The target is DNA-deoxyinosine glycosylase from Enterococcaceae, possibly a single domain of it.

Target sequence: MSLQSGLAPFISEKTEKLILGSAPSIQSLKQQRYYGNKGNQFWKIVFTCLGENDPLDYSKRLALLEKHRIGLWDVYGQFQRQGSMDHQFETTKLNDFSFLNTHPSITTIIANGHTAYQAALTIPEIESFPLIKCGSTSGANNGQHKKRLAEWQQALTMSI

Starting minibinder: QAEKFFEELQKLAKIMDKKRFLKFLKKMIKRFEKSVKNGEDSENYRQIIKFMKKLIKKLKKKNR

Computed backbone of the complex, before any changes:
Amino acid sequence: MSLQSGLAPFISEKTEKLILGSAPSIQSLKQQRYYGNKGNQFWKIVFTCLGENDPLDYSKRLALLEKHRIGLWDVYGQFQRQGSMDHQFETTKLNDFSFLNTHPSITTIIANGHTAYQAALTIPEIESFPLIKCGSTSGANNGQHKKRLAEWQQALTMSI
Amino acid sequence: QAEKFFEELQKLAKIMDKKRFLKFLKKMIKRFEKSVKNGEDSENYRQIIKFMKKLIKKLKKKNR
């Protein structure tokens, strides 16, 4: 069974907050779009927190993230998984975060969900950054929406 | 502007592991000190450095 590769980072020189998930869903990989799985609430939650209307168009979504100096990536760069759920991982390899040592603008790392948070704790380059755990935007976490919305609001409005 | 930065540090202190927070403070002090040396000087930067140094000293006295 071959390893699957994750998505390219959405990071610019102006990125201030970097959001890390674990790895893309099957639908996100097929689309080559972050959080492309229909049930995932990422775009709804984040744009609510930023006071933006969701344009629905993916390139416009990315432009709004860039306007707010928000980047996207995942902690796993290569992985083998039977499905799209975090408990289904069989093999994982972390992305290379050495660029954080010299990045001019990133001040804060936001982990989307428990798996991303736990993996990020093991990454030496993240050790000196604020690492904020937010409730997963997965549809499986919809029962905790009030709590996760508050967590995302706090993380996305922080100014450091 | 320094007051807003202090407020954000207090929020981070509540949610970060203390060991990680101390490493973050040391990193931020280095960045602000480099900016001051490079002529990007402001009274706010000096106040921020002083506050962070005080906070490190205080946290180390709590057996962290």

All structures and binding outcomes here come from computation, not from experiment.

Mutant 1 introduces p.Glu8Arg in helix 1 and p.Met28Lys in helix 2 of the starting binder, the first template. It scores below the template and is dropped. Both mutations add positive charge, but neither design docks reliably, so contacts cannot explain the loss.

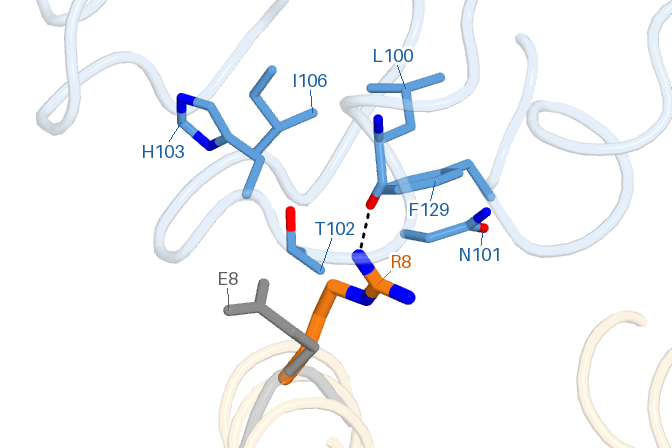
p.Glu8Arg near target Leu100, His103 and Phe129, with the old binder laid onto the new pose, the old side chain gray, the new one orange and target residues blue. Here and below, any dashes link polar atoms that lie close in one sampled model; only those that persist from model to model count as bonds in the text.

Mutant 2, p.Lys11Val in helix 1, is predicted to be neutral. Trading a long, charged side chain for a short, branched one leaves the binder's placement uncertain, and the template stays.

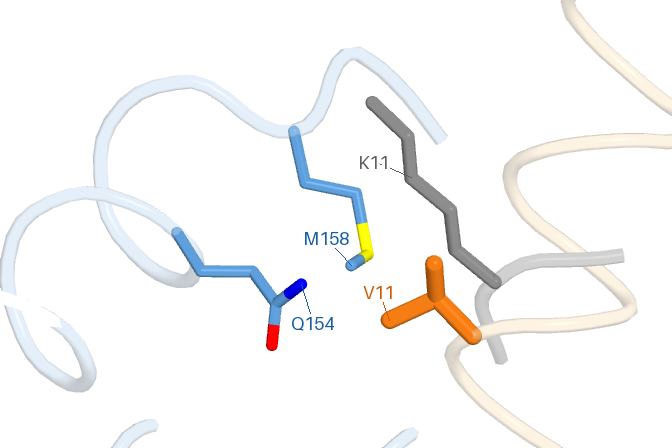
p.Lys11Val beside target Gln154 and Met158.

Mutant 3 pairs p.Leu9Ala in helix 1 with p.Arg20Leu in helix 2. It scores about level with the template and is not kept. There is still no dependable pose from which to read contacts.

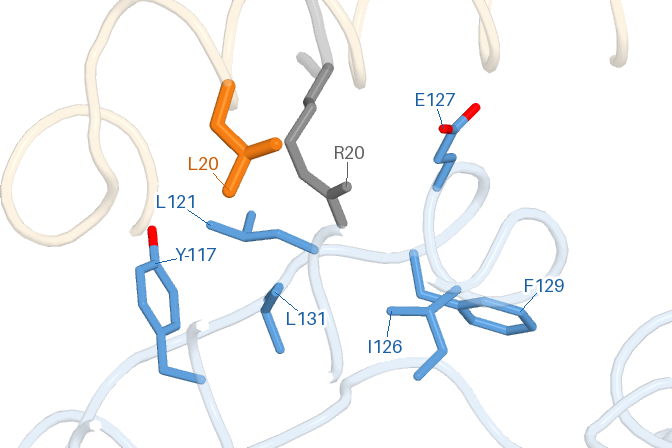
p.Arg20Leu with target Tyr117, Leu121 and Leu131.

Mutant 4 carries p.Ala2Leu near the start of helix 1. It is a predicted gain and becomes the template. The binder now has a defined pose, yet its Leu2 makes no consistent contact with the target. The effect may be indirect, perhaps through the binder's own fold.

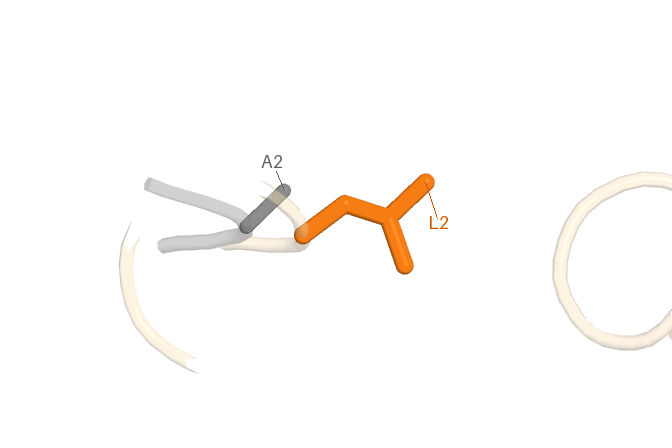
p.Ala2Leu, with no target residue near enough to draw.

Mutant 5 combines p.Glu8Ala and p.Ile15Asn in helix 1. Predicted affinity is far lower. In the template, Glu8 lies against target Met158, Ser159 and Ile160 and hydrogen-bonds to the Ser159 backbone, while binder Ile15 meets target Ile132 and Gln154. The mutant no longer docks reliably. Shortening the first side chain or making the second polar could each be responsible.

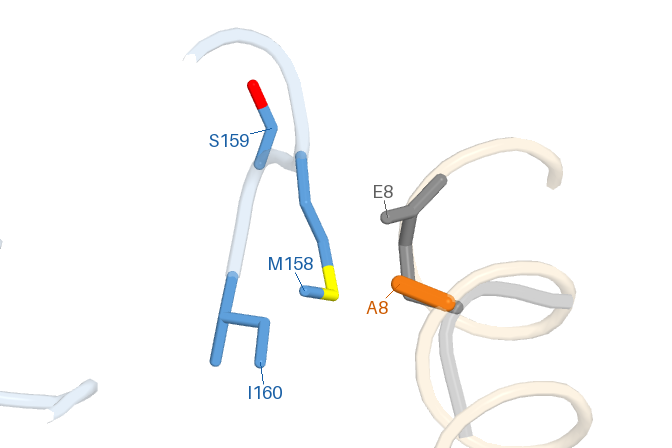
p.Glu8Ala with target Met158, Ser159 and Ile160.

Mutant 6, with p.Leu12Met in helix 1 and p.Lys27Arg in helix 2, scores far below the template. Binder Leu12 sits among hydrophobic target residues Pro130, Ile132, Met158 and Ile160, and binder Lys27 touches target Ser128 and forms a salt bridge with Glu127. Both mutations conserve chemical character, yet the pose becomes uncertain, suggesting that shape matters at one or both sites.

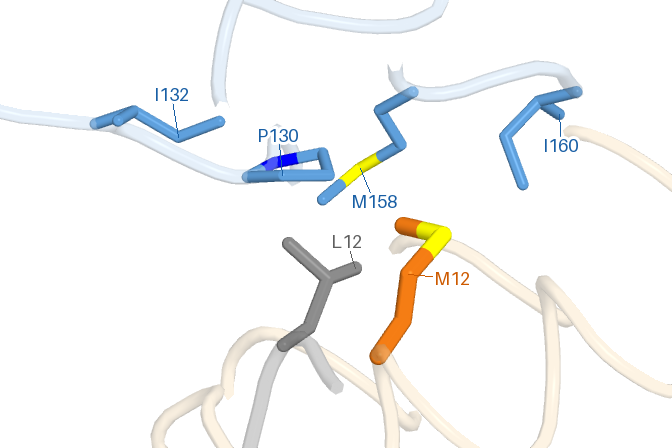
p.Leu12Met among target Pro130, Ile132, Met158 and Ile160.

Mutant 7 is p.Leu9Gly in helix 1, a large predicted loss. The template's Leu9 rests on target Ile160, whereas the mutant has no settled placement. Glycine removes the hydrophobic side chain and tends to loosen helices, and either effect may contribute.

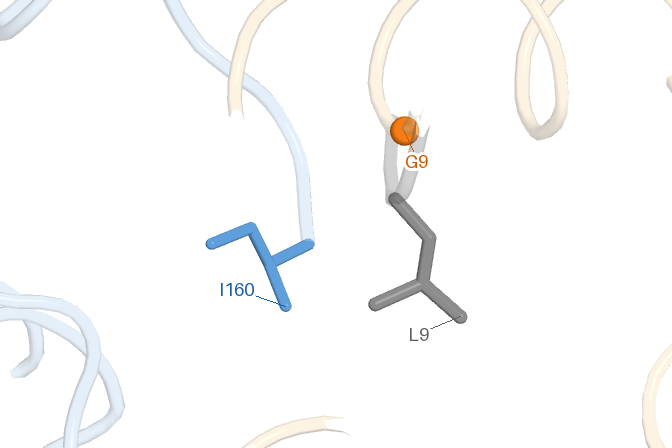
p.Leu9Gly next to target Ile160.

Mutant 8 joins p.Leu9Val and p.Leu12Met and is predicted to be strongly deleterious. Both template leucines touch target Ile160, and no reliable pose survives their replacement. Binder Met12 is shared with mutant 6, which makes it a suspect, but the shorter, less helix-friendly valine could also be at fault.

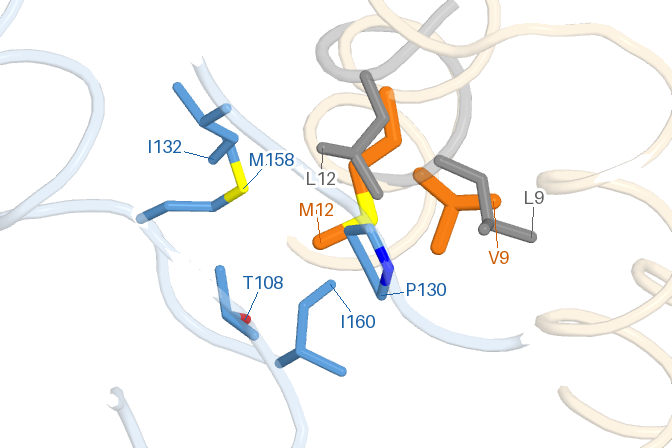
p.Leu9Val and p.Leu12Met with target Pro130, Ile132, Met158 and Ile160.

Mutant 9 carries p.Leu12Ile and, in helix 2, p.Phe24Ala. The pair is expected to hurt greatly. The template's Phe24 covers the target loop at Ser128, Phe129 and Pro130. Alanine removes that ring, while isoleucine moves the branch at binder position 12 toward the backbone. Docking becomes uncertain, and the two effects cannot be separated.

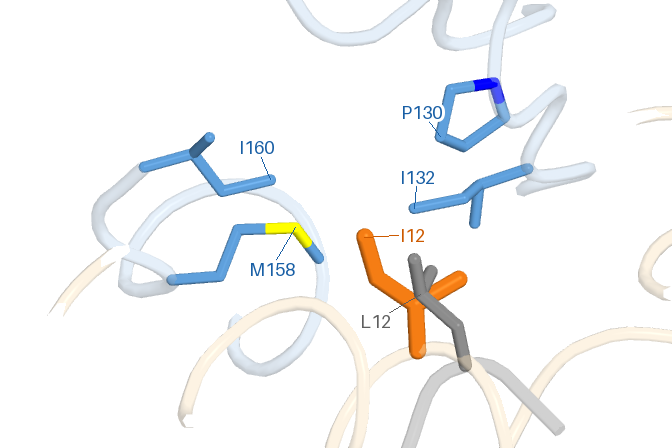
p.Leu12Ile with target Pro130, Ile132, Met158 and Ile160.

Mutant 10, p.Leu12Pro, scores far below the template. The leucine's hydrophobic contacts give way to an unresolved pose. Proline has less reach and cannot donate a backbone hydrogen bond, so it probably disturbs both the interface and helix 1. Mutant 4 remains the template.

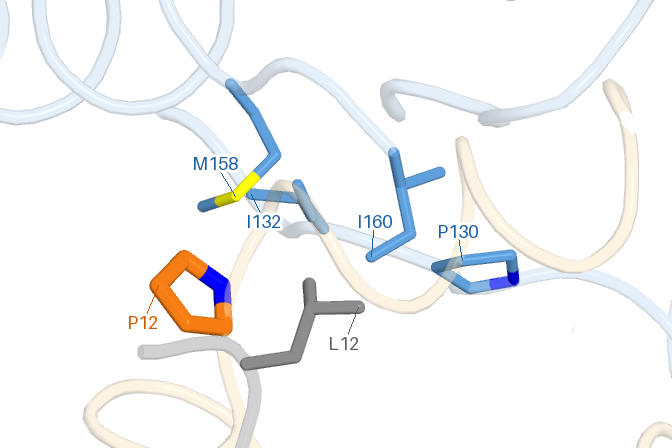
p.Leu12Pro laid onto the earlier design's pose, with target Pro130, Ile132, Met158 and Ile160.

Mutant 11 brings p.Phe5Tyr and p.Glu8Ser to helix 1. Predicted affinity is higher, and this becomes the template. Binder Tyr5 keeps the contact with target Ile160, and binder Ser8 keeps the glutamate's neighbours and its bond to the target Ser159 backbone. Binder Lys4 now reaches Ser159 too, while binder Lys11 eases off target Met158 and binder Lys27 loses its salt bridge. Serine may fit this terminal stretch of the target more neatly, but the similar contacts do not show which mutation helps.

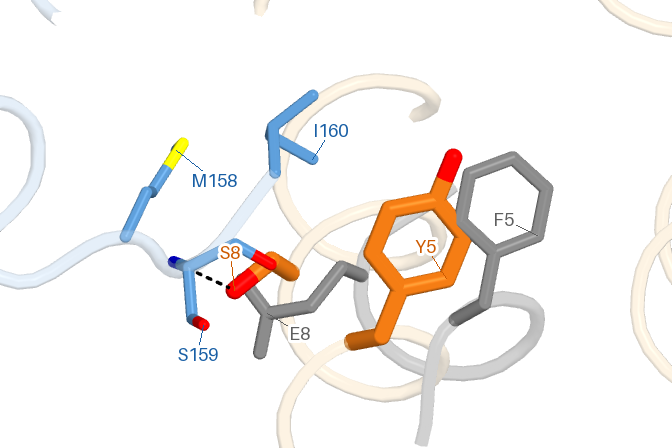
p.Phe5Tyr and p.Glu8Ser along target Met158, Ser159 and Ile160.

Mutant 12, p.Lys11Glu, is predicted to be neutral and is not kept. Lysine and glutamate both only graze target Gln154 and Met158, which may be why reversing the charge matters so little.

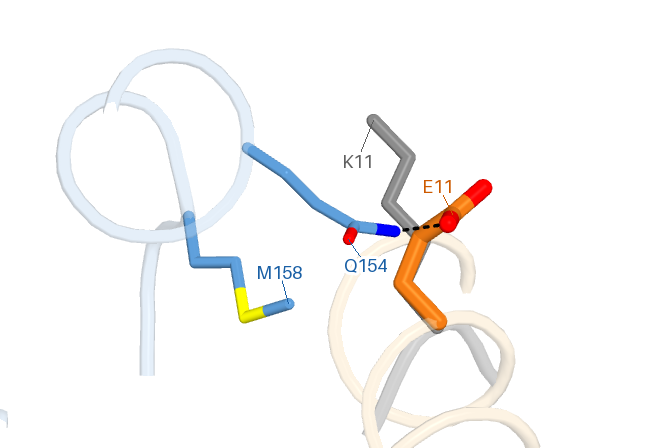
p.Lys11Glu near target Gln154 and Met158.

Mutant 13 combines p.Ser8Met and p.Arg20Tyr for a predicted loss. Binder Met8 touches only target Ile160 and lacks the bond to Ser159. Binder Tyr20 retains the arginine's contacts with target Leu121 and Leu131 and its bond to the Ile126 backbone, leaving Glu127 and adding a bond to the Phe129 backbone. Binder Lys27 regains its salt bridge, but binder Lys4, Tyr5 and Leu9 lose their packing against the target. The loosening of helix 1 plausibly outweighs the additions along helix 2.

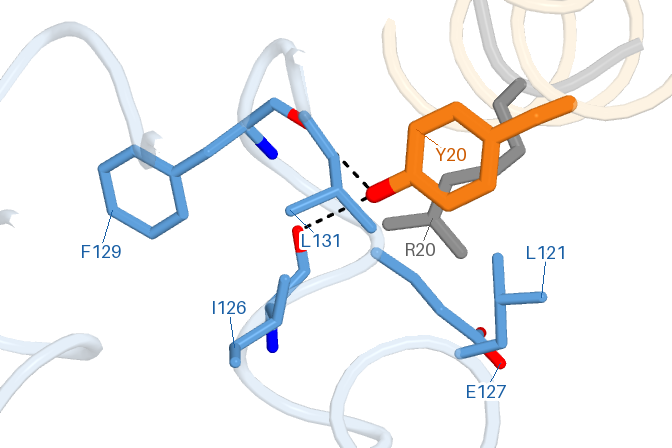
p.Arg20Tyr with target Leu121, Ile126, Glu127, Phe129 and Leu131.

Mutant 14 carries p.Lys11Thr and p.Phe24Trp. It scores above the template and replaces it. Binder Thr11 settles against target Gln154 and Met158. Binder Trp24 still covers target Phe129 and Pro130, but also reaches Ile160 and hydrogen-bonds to the Ser128 backbone, consistent with a larger ring that carries an NH donor. Binder Lys4 and Arg20 gain bonds to the backbones of target Thr157 and Phe129 respectively, while binder Arg20 leaves target Glu127 and binder Lys27 leaves target Ser128. Either mutation, or both, could supply the gain.

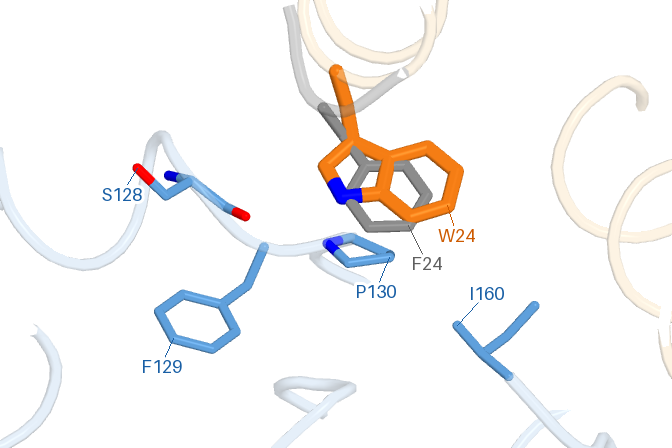
p.Phe24Trp with target Ser128, Phe129, Pro130 and Ile160.

Mutant 15, p.Leu12Ile with p.Arg20Lys, is expected to hurt. Binder Ile12 misses target Ile132. Binder Lys20 forms a salt bridge with target Glu127, giving up the contact with Leu131 and the backbone bonds to Ile126 and Phe129. The binder shifts, and although its Lys4, Tyr5 and Met16 find new contacts, its Trp24 loses target Phe129 and the bond to Ser128. The salt bridge appears insufficient to compensate.

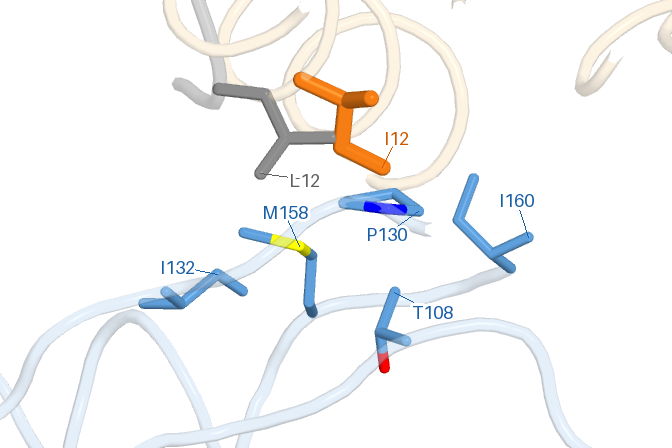
p.Leu12Ile near target Thr108, Pro130, Ile132, Met158 and Ile160.

Mutant 16 has p.Ser8Phe and p.Arg20Leu. Predicted affinity is about unchanged, so the template stays. Both positions give up their hydrogen bonds to the target backbone. Instead, binder Phe8 lies against target Pro130, Met158 and Ile160, and binder Leu20 against target Tyr117, Leu121 and Leu131. Among other rearrangements, binder Lys4 loses its bond to target Thr157 and binder Leu12 leaves target Ile160. Added hydrophobic contact may roughly balance these losses.

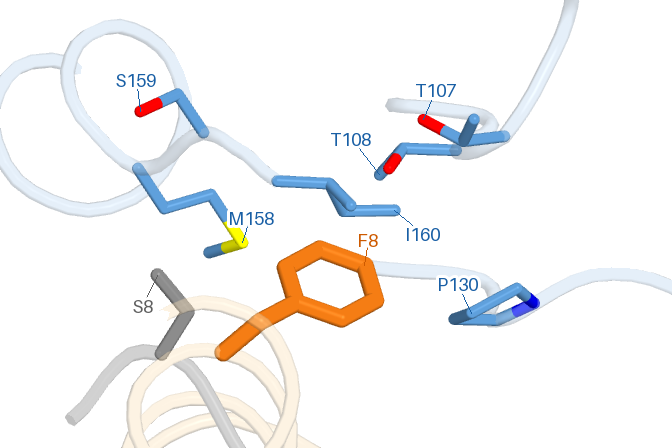
p.Ser8Phe with target Pro130, Met158, Ser159 and Ile160.

Mutant 17 pairs p.Ser8Asn with p.Thr11Ile, and the predicted loss is large. Binder Asn8 still touches target Met158 and bonds to the Ser159 backbone, but no longer nestles against Ser159 or Ile160. Binder Ile11 keeps the threonine's partners, and binder Arg20 gains packing against target Ile126. Binder Lys4 loses its hold on target Thr157 and Ser159. A poorer fit along the target's tail is plausible, though it hardly explains the size of the drop.

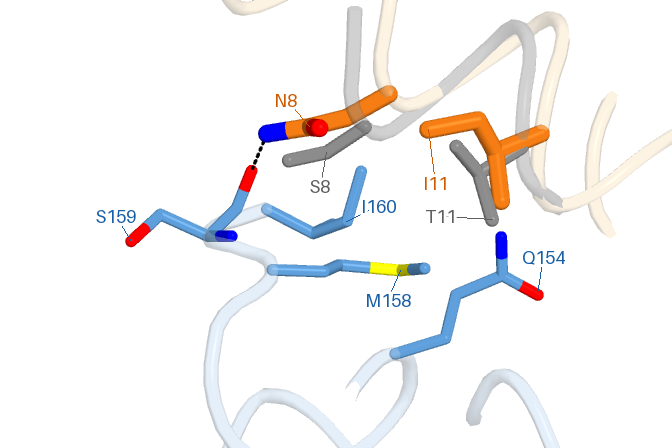
p.Ser8Asn and p.Thr11Ile with target Gln154, Met158, Ser159 and Ile160.

Mutant 18 introduces p.Lys4His in helix 1 and p.Met16Arg in the following loop. It is predicted to be strongly deleterious. The template's Lys4 bonds to the target Thr157 backbone and lies along Met158 and Ser159, while binder Met16 touches target Pro130. The mutant cannot be placed with confidence. Histidine may lack the necessary reach, or arginine may bring charge to a hydrophobic contact.

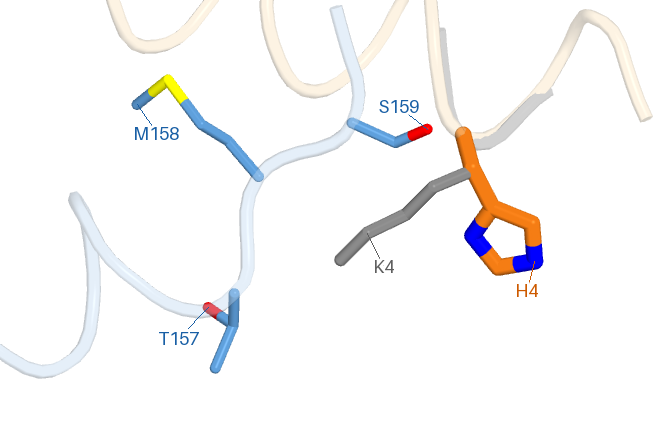
p.Lys4His laid onto the earlier design's pose, with target Thr157, Met158 and Ser159.

Mutant 19, p.Asn63Ile in helix 3, scores about level with the template and is not kept. Neither side chain engages the target consistently, which fits the neutral result.

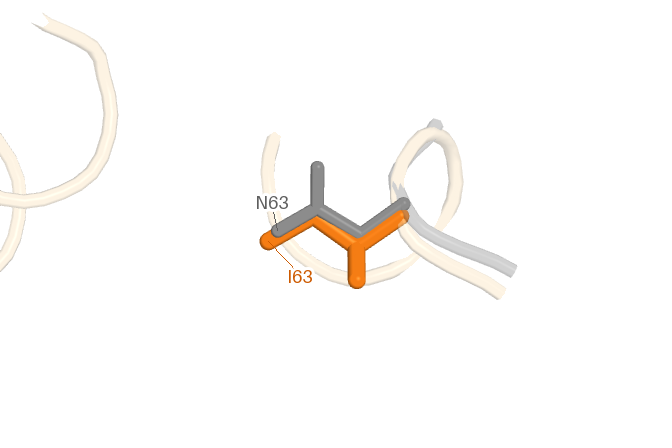
p.Asn63Ile, with no target residue near enough to draw.

The best design is mutant 14, carrying p.Ala2Leu, p.Phe5Tyr, p.Glu8Ser, p.Lys11Thr and p.Phe24Trp. It scores far above the start, and its interface is predicted with confidence.

Final sequence: QLEKYFESLQTLAKIMDKKRFLKWLKKMIKRFEKSVKNGEDSENYRQIIKFMKKLIKKLKKKNR

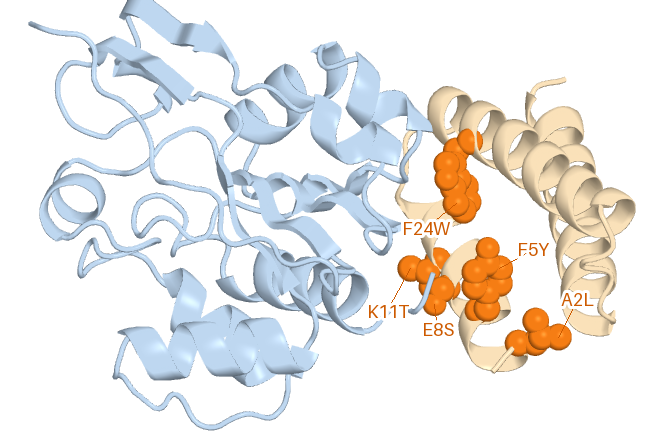
The whole final complex, with the target pale blue, the binder pale orange and side chains that differ from the start as orange spheres.

The predictions favor a binder whose first two helices cover the hydrophobic patch of target Pro130, Ile132, Met158 and Ile160. On the binder, this means leucines at positions 9 and 12, supported by an aromatic residue at 5 and by nonpolar Ile15 and Met16. Binder Trp24 spans the target's Pro130 loop and its tail, and is favored in combination with Thr11. Binder Leu2 is predicted to help without a lasting contact.

Around that patch, the favored design hydrogen-bonds to the target's backbone: binder Lys4 to target Thr157, binder Ser8 to target Ser159, binder Arg20 to target Ile126 and Phe129, and binder Trp24 to target Ser128. Phenylalanine at binder position 8 together with leucine at 20 is a hydrophobic alternative of similar predicted affinity. Binder Lys23 adds a salt bridge to target Glu127, though no mutant tests its worth.

The predictions most directly disfavor glycine at binder position 9 and proline at 12. With less certainty, because the mutations come in pairs, they also argue against methionine or isoleucine at 12, polar or charged residues at 15 and 16, removing the ring at 24, and changes at 4 and 8 that give up contact with the target's tail without replacing it.